# Tuning a nanobody against a charged β-sheet face of a DUF5666 protein

This site on the DUF5666 domain-containing protein from Terriglobia posed a mixed chemical problem. It consisted mostly of β-strands, with small hydrophobic side chains scattered among acidic and basic ones. Covering such a surface displaces water from charged groups as well as greasy ones, and a binder has to make up for that cost.

All structures and binding outcomes here were computed, not measured.

Target sequence: MKIKTLGLAILLAAGFLASSATADQPKSYRITIGAVSKVGQAELQPGEYRLVVDEPKVRFIEQKSGKSVELDAKVESGDRKFDSTEIRSAQVDGASQIREIRIGGTKTRIAFD

Starting nanobody (VHH): QVQLQESGGGLVQAGGSLRLSCAASGTTVSTNDMGWYRQAPGKEREFVATIFSRGFTFYADSVKGRFTISRDNAKNTVYLQMNSLKPEDTAVYYCAVQPPGGGLGSPSDDYWGQGTQVTVSS

The two are predicted to dock like this:
Amino acid sequence: MKIKTLGLAILLAAGFLASSATADQPKSYRITIGAVSKVGQAELQPGEYRLVVDEPKVRFIEQKSGKSVELDAKVESGDRKFDSTEIRSAQVDGASQIREIRIGGTKTRIAFD
Amino acid sequence: QVQLQESGGGLVQAGGSLRLSCAASGTTVSTNDMGWYRQAPGKEREFVATIFSRGFTFYADSVKGRFTISRDNAKNTVYLQMNSLKPEDTAVYYCAVQPPGGGLGSPSDDYWGQGTQVTVSS
């Protein structure tokens, strides 16, 4: 049946061509920042954010305003999926400094210096 | 000097479509983050969509799946295709340019267009 082989190739070529041309959209995650926090040199107000991972950069996009900050980060993959999203911070000079974000339901950990 | 000119607004029935254009001069749309924002009467300006300089896109939850931002680098123009329009989409739509990696807490969108009115009737 030559048509099913040709049809599959046409479907794969058309689908793969369209999908492959657009396949580099970076992954993003919804996160909630519960208190005023710093990341790098930026200050984040409490609110909903979209965290876009576009290595070696990550971008925090504030959902309400569309404003964002982009900075370098280390994106690491663990052996097991995290149970929940966690923002891990340290106190630096009286301010909460974000050090690491673990993405719930994924193996992804994002570290900031 | 950066200038942005929006066009393509108008009156449309619910369920209809419009395409907005933003022609830019004094800057290059492909090397900046380009965004659409909207403001309804009595409300604060709200985010709609961004196309980043590296080509990926981001949408407000309220428009995701219905609106598509795109650009034509040869025409130095950004587009917003708006499908399945609802009365809640009624607003003045503004194009904006942001340098890549703009800052939270400060206006990084120093340049805005004049806006184009979109009115969606029930």

Numbering is sequential along each chain, with no antibody scheme. In the starting model, the binder's CDR2 lay across target Val52, Arg59 and Ile61, its CDR1 Asp33 paired with target Arg59, and its CDR3 Leu104 rested near target Leu44. This design served as the first lead, and each substitution was made on the current lead and compared with it.

## Step 1: F58Y

The binder with F58Y was predicted to bind the target more avidly than the starting design. In CDR2, Phe58 had rested against target Arg50 and Ile61. Tyrosine kept both and also reached target Gln63 and Gly66.

Elsewhere, binder Arg54 gained a hydrogen bond to the backbone of target Asp54, while binder Thr57 lost its backbone hydrogen bond to target Gln25 and binder Asp61 lost its salt bridge to target Arg30. A ring with a polar tip probably suited this partly polar patch well enough to outweigh the losses. F58Y was carried forward.

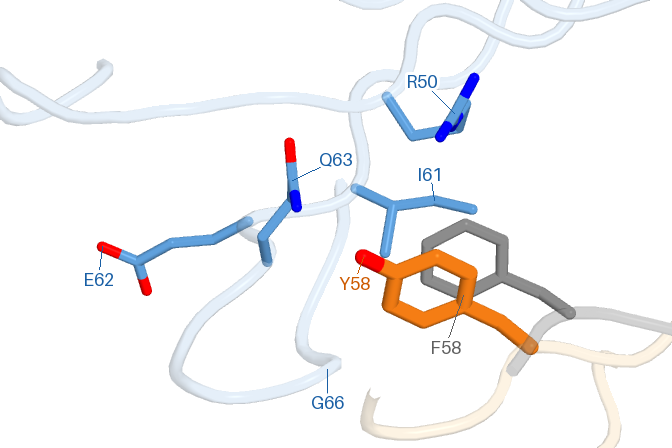
F58Y, with the old side chain in gray, the new one in orange, and target Arg50, Ile61, Glu62, Gln63 and Gly66 in blue. In every panel, a dashed line is a polar contact in that particular model; the text follows the consensus of the predictions, so the two can differ.

## Step 2: S106D

Under S106D, predicted binding was essentially unaffected. Neither serine nor aspartate at this CDR3 position made lasting contact with the target, so the new charge apparently had nothing to engage. Binder Thr57 lost a hydrogen bond to target Gln25 at no evident cost. The current lead stayed in place.

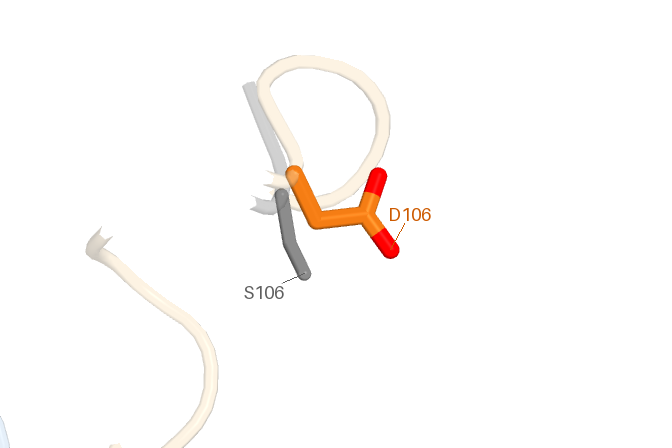
S106D, with the old binder laid onto the new pose and no target residue near enough to draw.

## Step 3: D33W

It seemed from the modelling that D33W left affinity for the target far lower. Asp33 in CDR1 had formed a salt bridge with target Arg59. With tryptophan there, the binder could not be placed reliably, so its new contacts could not be interpreted. Loss of the charge pair was a likely cause, possibly compounded by the bulky indole. Asp33 was retained.

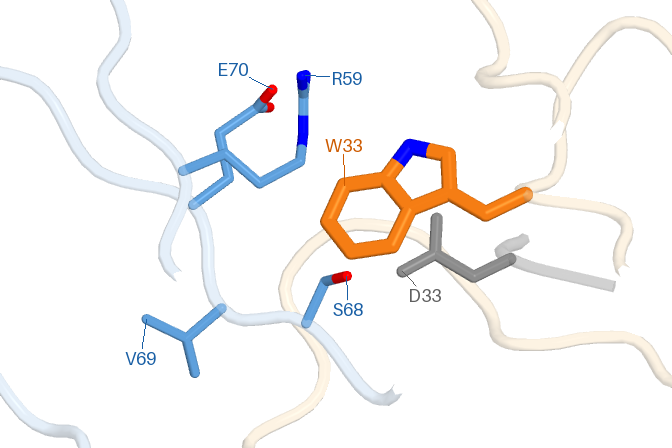
D33W, shown with target Arg59, Ser68, Val69 and Glu70.

## Step 4: F56Y

For the binder carrying F56Y, the computed association was favored over that of the current lead. Phe56 in CDR2 had lain against target Pro26, Val52 and Arg59. Tyrosine preserved those contacts, added target Asp54 and hydrogen-bonded to Arg59. The backbone hydrogen bond from binder Thr57 to target Gln25 also returned.

The ring presumably went on covering the nonpolar proline and valine while the hydroxyl gave the neighboring arginine a partner. F56Y joined F58Y in the current lead.

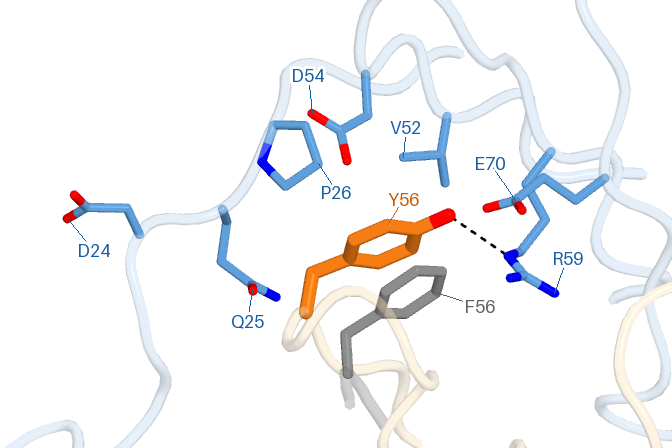
F56Y among target residues including Gln25, Pro26, Val52, Asp54 and Arg59.

## Step 5: L104V

With L104V, predicted binding held about level. Leu104 in CDR3 had contacted target Leu44, Tyr49, Lys67, Ser68 and Val69. The shorter valine kept these, added target Glu62, and formed main-chain hydrogen bonds with the backbone of target Glu43 and Gln45. The contacts did not explain why these additions brought no benefit. Leucine stayed.

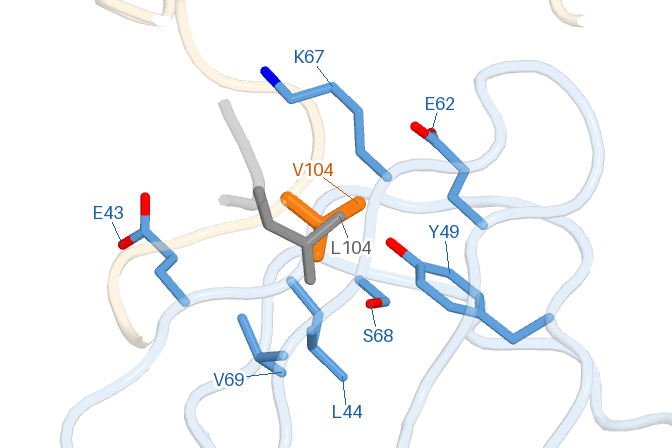
L104V beside target Glu43, Leu44, Tyr49, Glu62, Lys67, Ser68 and Val69.

## Step 6: F52Y

For F52Y, the predicted call was enhanced binding. Phe52 in CDR2 had leaned on target Arg59 and Ile61. Tyrosine did the same and added a hydrogen bond to the backbone of target Gly66.

The likely advantage was that the ring already sat within reach of a backbone polar group, so a hydroxyl could engage it without sacrificing any packing. The current lead now carried F52Y, F56Y and F58Y.

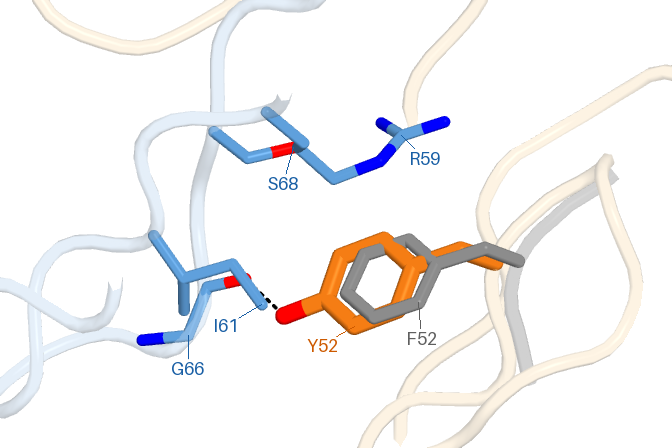
F52Y with target Arg59, Ile61, Gly66 and Ser68.

## Step 7: D33G

The binder with D33G was expected to bind far less avidly than the current lead. Glycine gave up the CDR1 salt bridge to target Arg59 and found no stable contact in its place, and the binder shifted on the target.

Since both a very large residue and the smallest one fared badly here, crowding alone was an unlikely explanation. The simpler inference was that the carboxylate helped hold the binder in position. D33G was discarded.

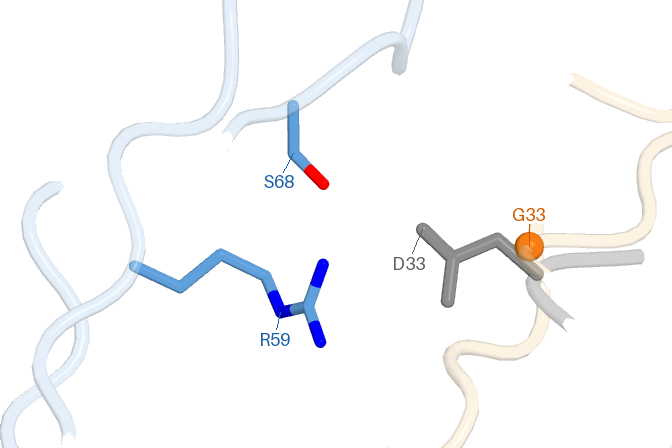
D33G with target Arg59 and Ser68.

## Step 8: L104Q

Under L104Q, modelled binding was about the same. Binder Leu104 had nestled among target Leu44, Tyr49, Glu62, Lys67, Ser68 and Val69, whereas the polar glutamine only grazed Lys67. That so much contact could vanish without penalty suggested that the leucine contributed less than its surroundings implied. The current lead was unchanged.

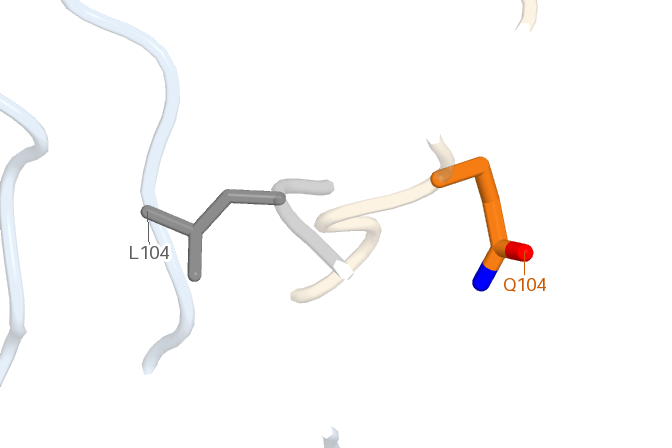
L104Q, with the old binder superimposed on the new pose and no target residue close enough to show.

## Step 9: L104F

L104F appeared to leave predicted affinity where it was. Phenylalanine touched the same target residues as leucine, while binder Arg54 lost its packing against target Glu70. A larger hydrophobic surface can pay off in a snug pocket, but this partly polar patch did not seem to behave like one. The substitution was not kept.

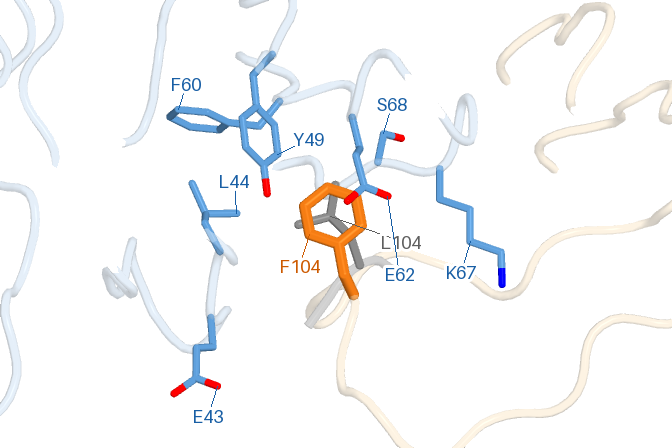
L104F near target residues including Leu44, Tyr49, Phe60, Glu62 and Lys67.

## Step 10: Y56K

For the binder carrying Y56K, the predicted association was strongly disfavored relative to the current lead. Binder Tyr56 had covered target Pro26, Val52, Asp54 and Arg59 and hydrogen-bonded to the arginine. Lysine merely brushed Pro26. The binder moved, its Asp33 lost the salt bridge to target Arg59, and its Arg54 no longer lay against target Lys57 and Glu70.

Removing the ring while bringing a positive charge near Arg59 probably unsettled the whole neighborhood. Tyr56 stayed.

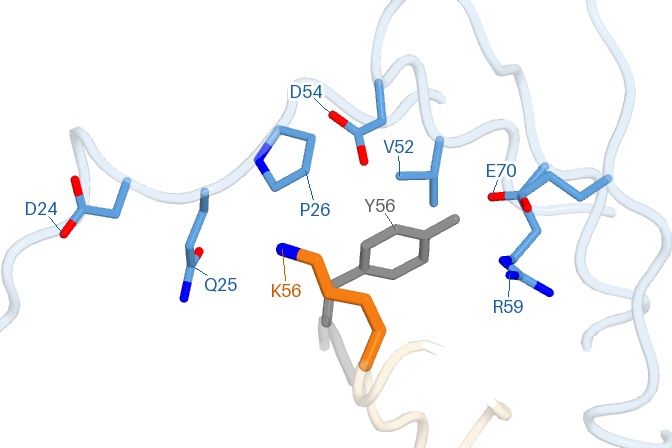
Y56K with target residues including Pro26, Val52, Asp54, Arg59 and Glu70.

## Step 11: Y56H

With Y56H, computed binding worsened. Histidine kept contact with target Pro26 and Asp54 and hydrogen-bonded to the aspartate, but it lost tyrosine's contacts with target Val52 and Arg59. Binder Arg54 also ended up near the like-charged Arg59. The smaller, more polar ring apparently could not span the patch, and its new hydrogen bond did not compensate. Y56H was dropped.

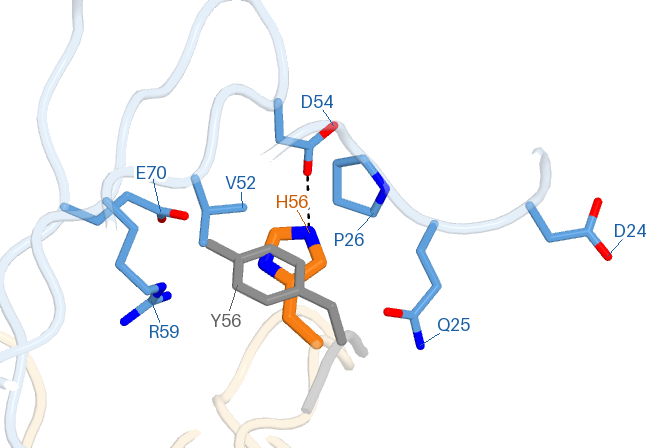
Y56H with target residues including Pro26, Val52, Asp54 and Arg59.

## Step 12: T57I

For T57I, the prediction was sharply reduced binding. Thr57 in CDR2 had hydrogen-bonded to target Gln25 through both its backbone and its side chain. Isoleucine, also β-branched but larger and lacking a hydroxyl, made only glancing contact with that glutamine.

A greasy group may have been a poor neighbor for the amide. Still, individual bonds to Gln25 had disappeared without a net penalty in steps 1 and 2, so the contacts did not fully explain the size of the drop. Thr57 was retained.

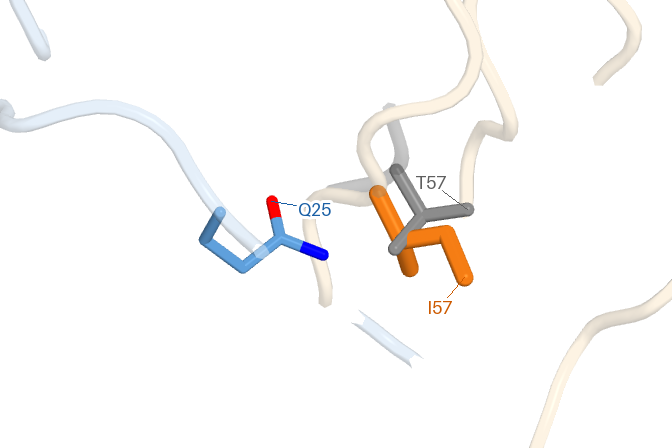
T57I beside target Gln25.

## Step 13: L104W

The binder with L104W was predicted to bind about as avidly as the current lead. Tryptophan met the same target residues as leucine: Leu44, Tyr49, Glu62 and Lys67 through Val69. This part of CDR3 seemed to have room for bulk but to gain nothing from it, and leucine remained.

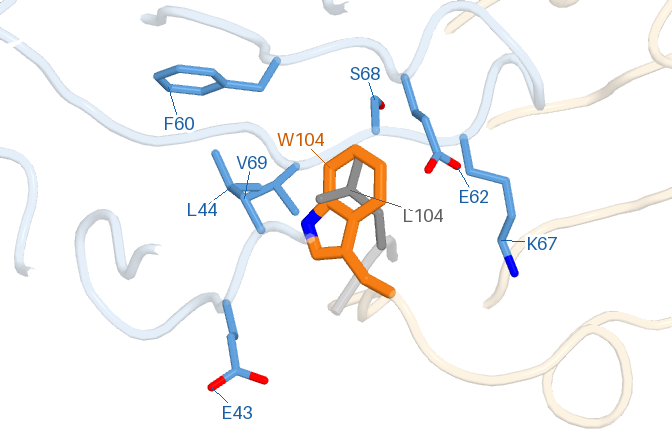
L104W among target residues including Leu44, Phe60, Glu62, Lys67 and Val69.

## Step 14: L104T

Under L104T, expected binding was largely unchanged. Threonine kept leucine's contacts with target Tyr49, Glu62 and Ser68 but lost Leu44, Lys67 and Val69. It added hydrogen bonds to target Tyr49 and the Gln45 backbone, plus a main-chain bond with target Glu43. Polar contacts may have replaced nonpolar ones, although general indifference to this side chain fit the other variants better. L104T was not adopted.

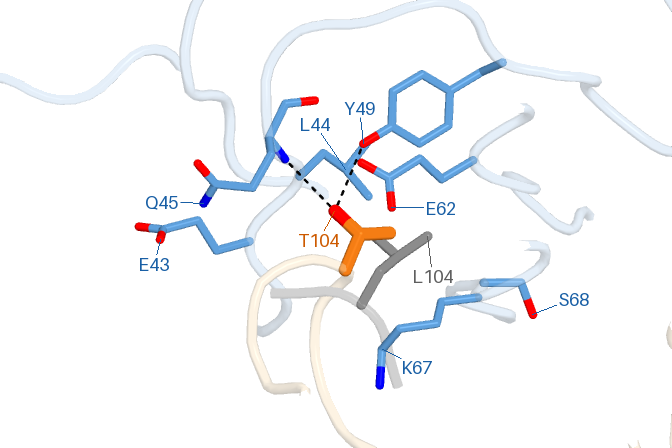
L104T with target residues including Glu43, Gln45, Tyr49, Glu62 and Ser68.

## Step 15: Y56V

Y56V seemed to leave modelled affinity lower. Valine still touched target Pro26 and Val52 but lost tyrosine's contacts with Asp54 and Arg59, including the hydrogen bond. Binder Tyr52 picked up target Ser68 and the backbone of binder Ser106 hydrogen-bonded to target Lys67, while binder Arg54 lost its packing against target Glu70.

Covering only the nonpolar half of this patch was apparently not enough. The current lead kept Tyr56.

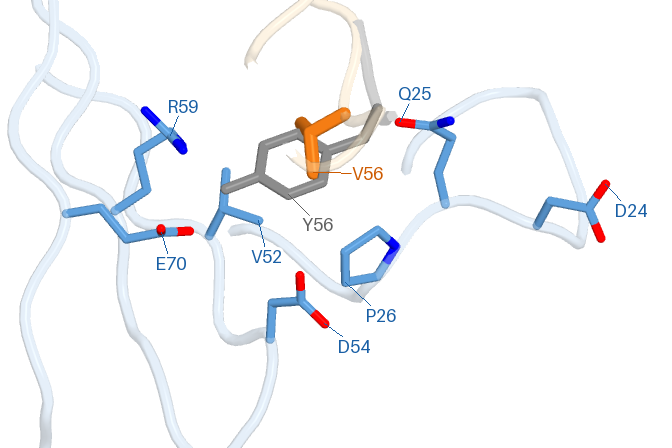
Y56V with target residues including Pro26, Val52, Asp54, Arg59 and Glu70.

## Step 16: G105Y

For the binder carrying G105Y, the predicted association was on par with the current lead. Gly105 in CDR3 had made a main-chain hydrogen bond with the backbone of target Glu43. Tyrosine instead lay against target Gln45 and hydrogen-bonded to target Glu62. This looked like an even trade, and glycine stayed.

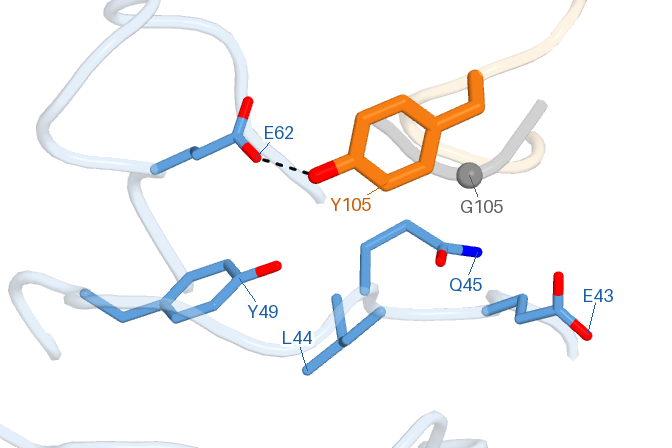
G105Y with target Glu43, Leu44, Gln45, Tyr49 and Glu62.

## The resulting design and what the target wants

The best design carried F52Y, F56Y and F58Y. It was predicted to bind far better than the starting nanobody, and its interface was modelled with confidence.

Final sequence: QVQLQESGGGLVQAGGSLRLSCAASGTTVSTNDMGWYRQAPGKEREFVATIYSRGYTYYADSVKGRFTISRDNAKNTVYLQMNSLKPEDTAVYYCAVQPPGGGLGSPSDDYWGQGTQVTVSS

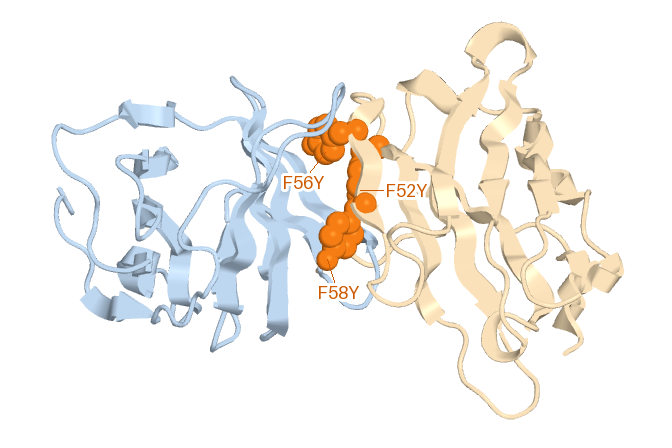
The whole final complex, with the target in pale blue, the binder in pale orange and the side chains that differ from the start as orange spheres.

The predictions favored an interface carried by CDR2 and steadied by CDR1. Tyrosine beat phenylalanine at binder positions 52, 56 and 58, probably because the rings covered target Pro26, Val52 and Ile61 while the hydroxyls suited the polar surroundings. The models also favored aspartate at binder position 33, opposite target Arg59, and the small, polar threonine at 57, beside target Gln25. Binder Arg54 formed salt bridges with target Asp54 and Glu70, as did binder Asp110 with target Lys67, but neither position was varied.

The CDR3 positions tested were permissive. Position 104 accepted small, polar and aromatic side chains alike, and the substitutions at 105 and 106 made little difference, so having many neighbors did not make a residue important.

For predicted binding, the changes to avoid were removing the acid at binder position 33, putting a larger hydrophobe such as isoleucine at 57, and replacing Tyr56 with a smaller residue or, above all, a positively charged lysine.